Mutating a nanobody against a Phascolarctobacterium DUF3783 protein

The target is a DUF3783 domain-containing protein from Phascolarctobacterium: MQKIILAYNFTPERLQALKLICMMLRTQLRAVTREELLQPVGYLAGLPEVASVSEAYSGDEGQEEMLLMCGFSRQDLDRLLAAIKKGKLRQVALKAMLTPTNCTWSGLQLLQELSQEHAYMHGKNAGK

The starting nanobody, numbered sequentially rather than by an antibody scheme: EVQLVESGGGLVQPGGSLRLSCAASGFTFSVQIFGWFRQAPGQEREFVALIRLDDDNRDYEDSAKGRFTISRDNAKNTVYLQMNSLKPEDTGVYFCAASAQIRDRGVYDYYWGQGTQVTVSS

Folding the sequences together gives this model.
């Protein structure tokens, strides 16, 4: 599949830094809007077998920055992590790879799952 | 068809100057950023400079600050990199690149030129 990053909840300035990274990594970038938080992440990533939903999100949950890496190799992941640390972003707390399991999840669901996992693991130094 | 064509590279002594040009054509959509990147043999491409087209905001990697200036000429659809006080470590292939918003709102794609060689040797 085409390499693409889905970016959630980035400010314009941080999105600009991410655009630069995506140019270097030769990766498409989709800036997912708040109204799209109910869309399956696989649909937004361009998987033709994943259907969209019609309902727009209007709530206040799922506010953290998140990157979803789609079609990434291990080398692509290593390059992304290095570029984030070296550049203006410095870090993005919530990061995940697109998988057959999560591709049907909404971005909101993924945000909530990763946010809960990150908060727990942050105190345990477990990472990933 | 989108094309980015770099020119202005060459051989220069340390302390010298070069001006790179990047002519852009074939864009049917909104370019958001032009950037310059460089790649030394056996190394990954690294960021050098960028310019935002909406507000002319400019940014540079640390070693380029004070030595390099990115600019543009909208009438010619051309972006420039003025490189002064060149050092041997500036040697590499310099690429022009663009980030543009494509058909789907919020989707950004990348475009690269083929590069121009800059060699700084004593």

Every structure and outcome here is computed, not measured, and each effect comes from comparing predicted interfaces.

Step 1. The starting design is the current lead, and A98W enlarges an alanine in its CDR3 loop that only grazes target M23. Once A98W is made, the binder is predicted to grip the target more loosely. The variant has no reliable modelled pose, so we can only infer that tryptophan is too bulky here.

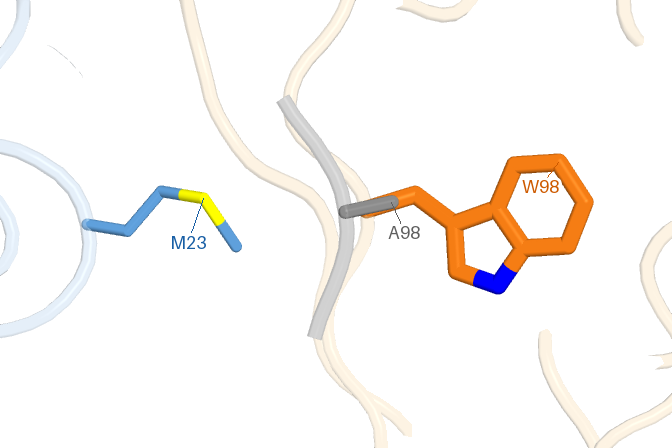
A98W is shown near target M23, with the old side chain gray, the new one orange and target residues blue. Here and below, any dashes link polar atoms that lie close in one sampled model; the text counts only contacts that most of the models share.

Step 2. G106F changes a CDR3 glycine whose backbone hydrogen-bonds to that of A31, in a target strand. The G106F variant, set against the current lead, is predicted to be a far weaker binder. Its placement is uncertain, but a large hydrophobic ring may keep the two backbones from pairing.

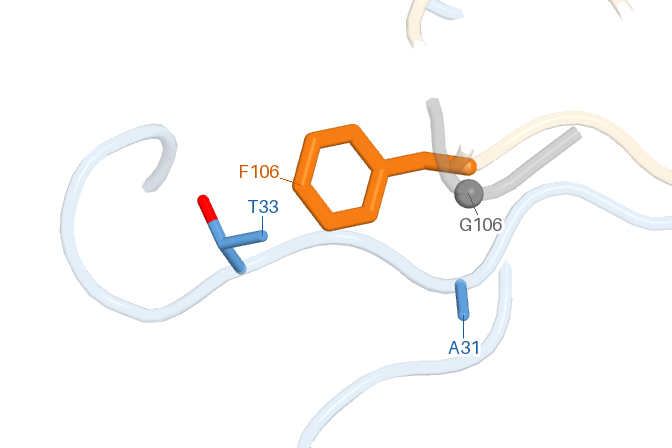
G106F is shown with target A31 and T33.

Step 3. S99R/Y108R puts two arginines into CDR3. Binder S99 rests on target M23, while binder Y108 lies against target K19 and L29 and shares a backbone hydrogen bond with L29. The predicted interaction loses a great deal of strength against the current lead. No trustworthy pose emerges. Positive charge near target K19 and loss of the tyrosine ring are both plausible causes.

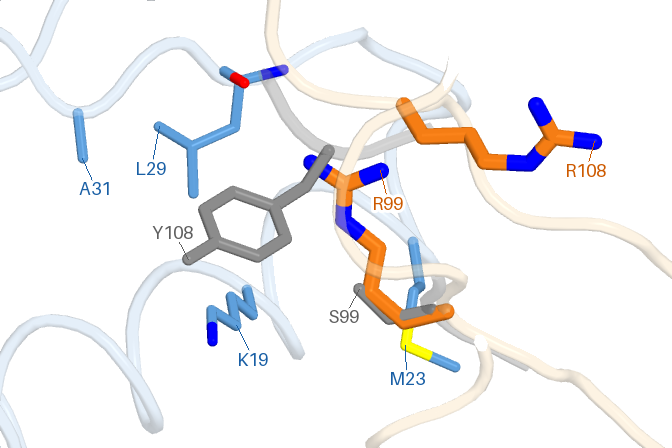
S99R/Y108R is laid onto the earlier design's pose, beside target K19, M23, L29 and A31.

Step 4. G106Y/Y108L alters both binder residues that pair with the target strand, at A31 and L29 respectively. What it does to predicted binding is weaken it greatly. The new contacts cannot be read with confidence. Step 2 suggests that a ring at 106 could be enough to cause this, so the leucine's share is unknown.

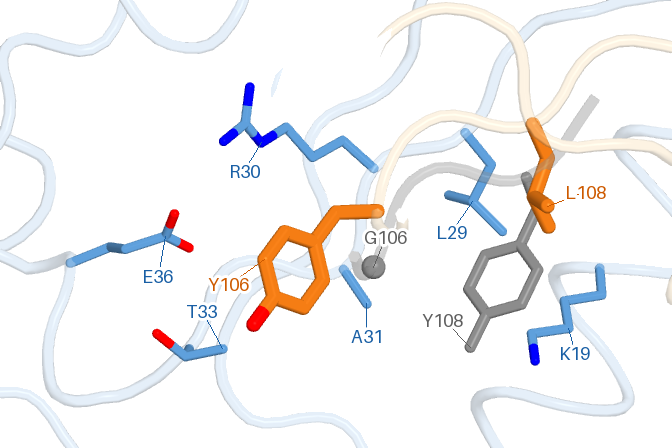
G106Y/Y108L is shown with target K19, L29, R30 and A31.

Step 5. A97M/V107Q lengthens two CDR3 side chains: A97, which brushes target M23, and V107, which leans on target R30. The predicted affinity trails that of the current lead by a wide margin. The binder finds no dependable placement. Methionine may crowd the helix carrying M23, or glutamine may fit poorly beside the strand.

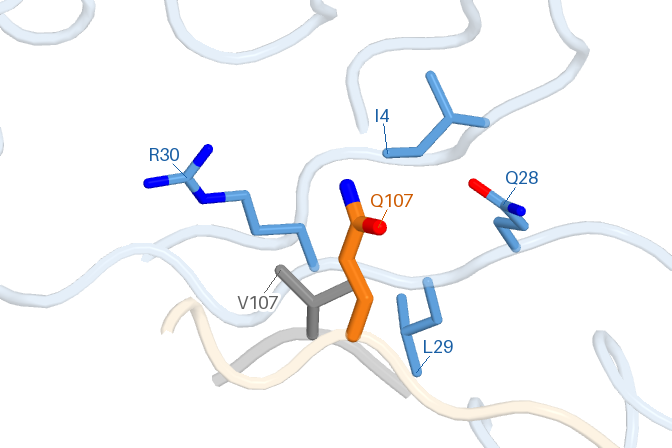
V107Q is shown with target I4, Q28, L29 and R30.

Step 6. S99D puts a short acidic side chain in place of the binder serine that touches target M23. I'd call S99D a predicted loser for binding the target. There is no convincing pose to inspect, but aspartate may hold its charge against the nonpolar methionine without reaching a partner.

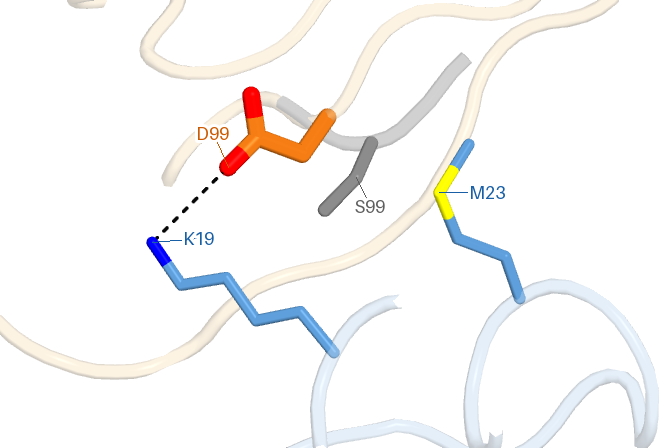
S99D is shown with target K19 and M23.

Step 7. S99E/V107T changes that same serine along with the binder valine resting on target R30. Once these mutations are made, the binder is expected to grip far more tightly, and the variant becomes the current lead. Binder E99 lies along target K19 and forms a salt bridge with it, while T107 hydrogen-bonds to target R30. Binder A97, Y110 and W112 gain packing against target M23, C22 and R26, respectively. In exchange, binder I33 leaves target K19, L50 leaves target L20, and D104 loses its salt bridge to target R30. Glutamate is one carbon longer than aspartate, which may let it reach the lysine, although neither mutation can take the credit alone.

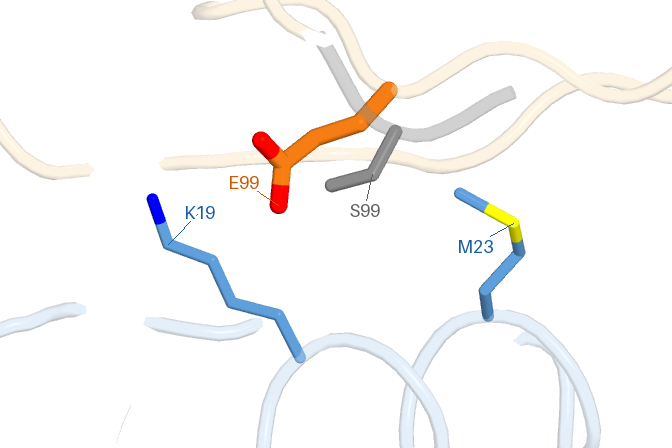
S99E is shown with target K19 and M23.

Step 8. Y108L/D109S replaces the binder tyrosine lying on target K19 and L29, and the aspartate that touches and hydrogen-bonds to target Q28. Set against the current lead, this variant is a much weaker binder in the prediction. Its pose is unresolved. Leucine may cover the space between helix and strand less well than a flat ring, and serine may fall short of Q28.

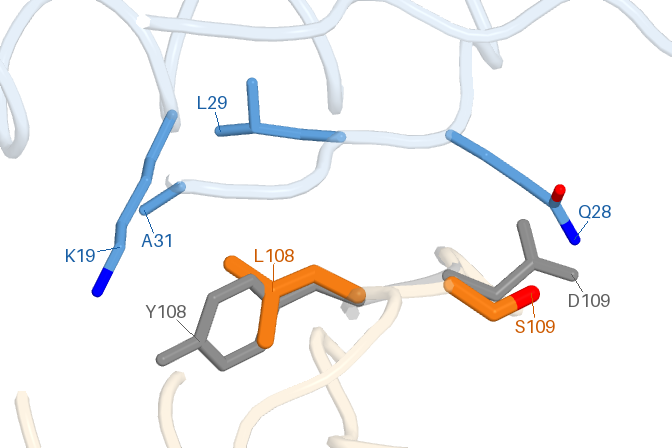
Y108L/D109S is shown with target K19, Q28, L29 and A31.

Step 9. E99W/T107F puts aromatic rings where the binder has a salt bridge to target K19 and a hydrogen bond to target R30. The modelled interaction loses much of its strength against the current lead. No clear binding geometry results. Neither ring offers an oxygen to these positively charged partners, and their bulk probably adds to the cost.

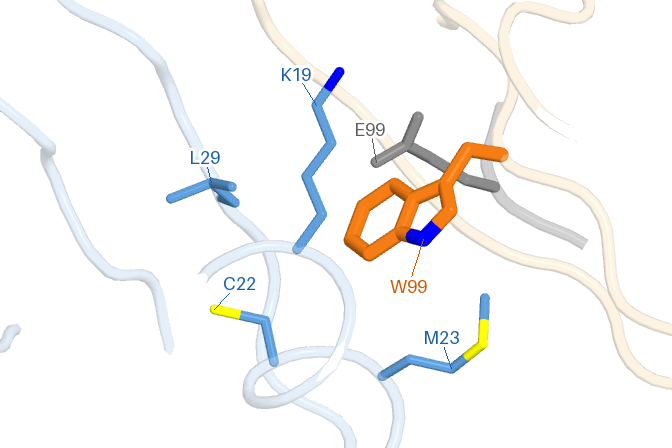
E99W is shown with target K19, C22, M23 and L29.

Step 10. I33N/D109K makes a CDR1 isoleucine, now resting on target M23, polar and reverses the charge of the CDR3 residue bonded to target Q28. The computed affinity falls far below that of the current lead. With no reliable pose, the likely causes are a lost hydrophobic contact, a lost hydrogen bond, or added positive charge near the target's arginines.

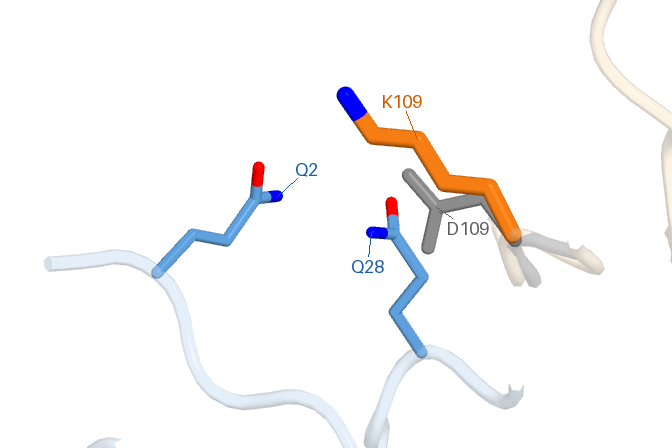
D109K is shown with target Q2 and Q28.

Step 11. G106V/T107I places branched hydrophobic residues where the binder hydrogen-bonds to target A31 and R30. On the prediction, I'd call this pair a loser against the current lead. Binder I107 nestles against target I4, Q28 and R30, but V106 only skims target L29, R30 and A31, and both hydrogen bonds are gone. The added packing apparently does not repay their loss.

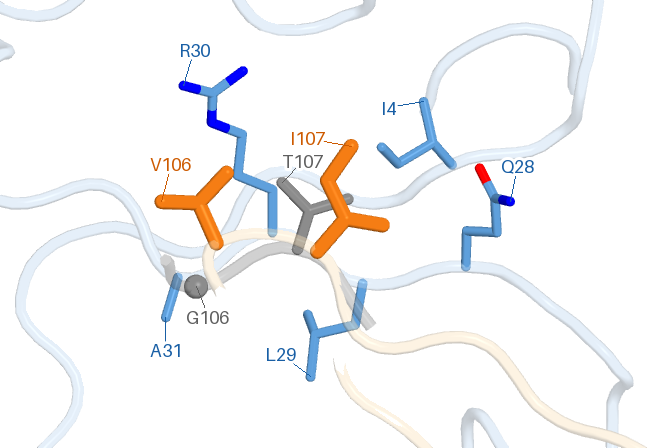
G106V/T107I is shown with target I4, Q28, L29, R30 and A31.

Step 12. R52L/D59P changes CDR2, where R52 now makes only glancing contact with target Q16 and D59 forms a salt bridge with target K88. What the pair does to predicted binding is strengthen it, and both mutations join the current lead. Binder L52 settles against Q16, P59 has no lasting target contact, and I102 in CDR3 gains packing against target Q28. Leucine may suit this helix better than a charged arginine, or proline may stiffen the binder; the two effects are not separated.

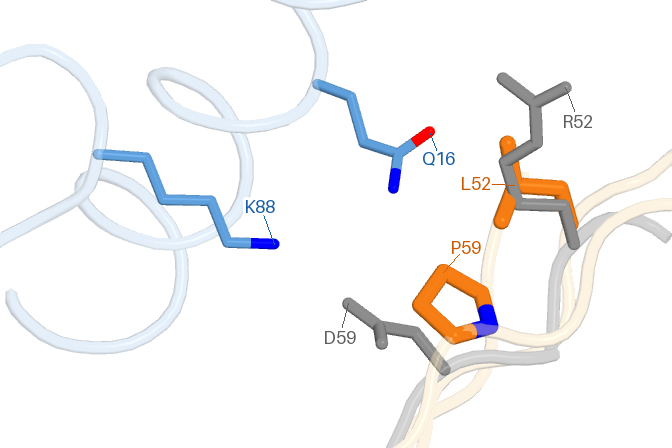
R52L/D59P is shown with target Q16 and K88.

Step 13. G106N adds a small polar side chain to the binder residue paired with the backbone of target A31. The predicted affinity exceeds that of the current lead, so G106N is carried forward. N106 keeps the backbone bond, while binder T107 loses its hydrogen bond to target R30. These contacts do not explain the gain. Asparagine readily adopts backbone shapes otherwise favored by glycine, so it may preserve the loop's form while making it less flexible.

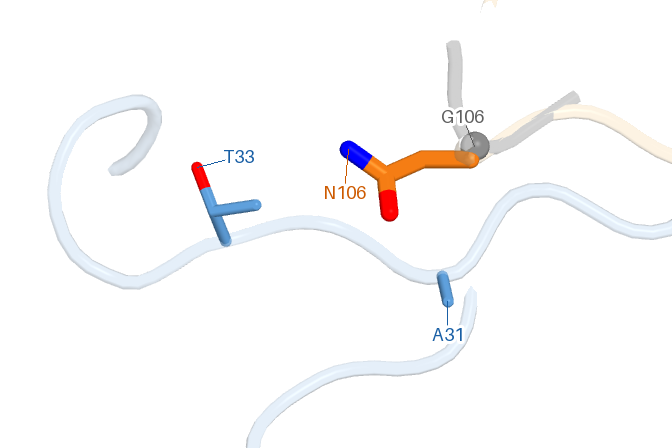
G106N is shown with target A31 and T33.

Step 14. I33S/D104E shrinks the binder isoleucine on target M23 and lengthens a CDR3 aspartate that again forms a salt bridge with target R30. With these mutations, the binder is predicted to grip about as tightly as the current lead, which stays unchanged. Binder S33 scarcely reaches M23 and E104 has no steady partner, while framework F47 gains packing on target L20. Either the lost contacts matter little or the new one compensates.

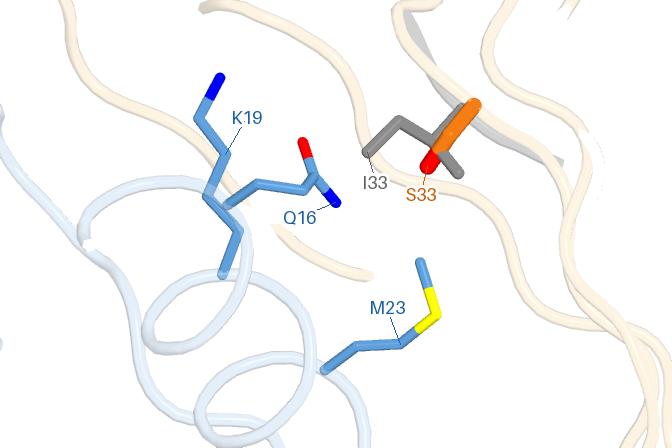
I33S is shown with target Q16, K19 and M23.

Step 15. N106V swaps the binder asparagine bonded to target A31 for valine. Set against the current lead, the variant is predicted to be a far weaker binder. V106 keeps the backbone bond and adds contact with target R30, but binder E99 loses its salt bridge to target K19. Valine branches close to the backbone and may strain CDR3 enough to disturb that more distant pairing.

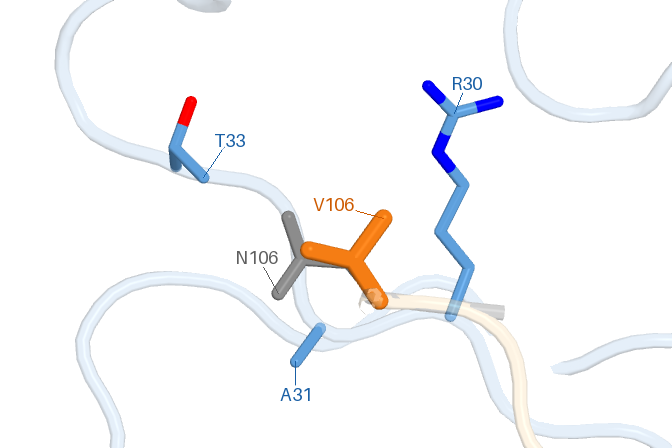
N106V is shown with target R30, A31 and T33.

The best design overall comes from step 13 and carries R52L/D59P/S99E/G106N/V107T. Its interface is modelled with confidence, and it is predicted to bind far more strongly than the start.

Its sequence: EVQLVESGGGLVQPGGSLRLSCAASGFTFSVQIFGWFRQAPGQEREFVALILLDDDNRPYEDSAKGRFTISRDNAKNTVYLQMNSLKPEDTGVYFCAAEAQIRDRNTYDYYWGQGTQVTVSS

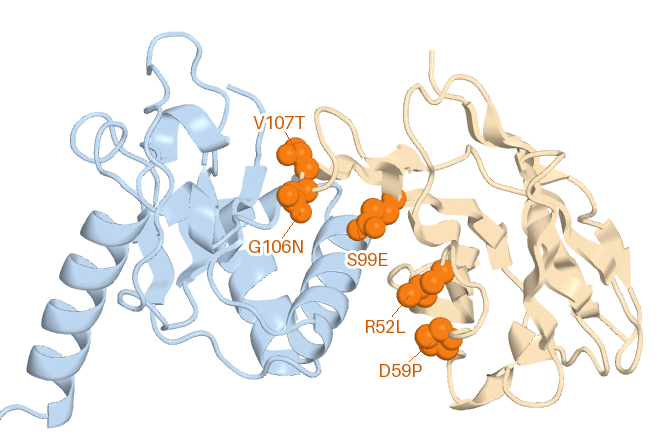
The final complex is shown with the target pale blue, the binder pale orange and side chains that differ from the start as orange spheres.

The predictions favor a binder that covers the hydrophobic face of the target helix around L20, M23 and M24. Binder F37, Y110 and W112 supply aromatic rings there, helped by I33, L50 and A97. At the edge of this patch, the best designs have glutamate at 99 to meet target K19. Aspartate there fares worse than serine, and the paired mutations containing arginine or tryptophan at 99 fare badly.

Along the target strand, the predictions favor backbone pairing from binder 106 and 108 to target A31 and L29. Position 106 does best with asparagine, followed by glycine. Binder Y108 and D109 are worth keeping, and T107, L52 and P59 belong to favored combinations, though all of these are tested only in pairs. Not every salt bridge is needed, since variants lacking those of binder D59 or D104 hold up. The predictions argue against tryptophan at 98, against valine or aromatic rings at 106 and, less directly, against added positive charge in CDR3 where it faces the target's lysine and arginines.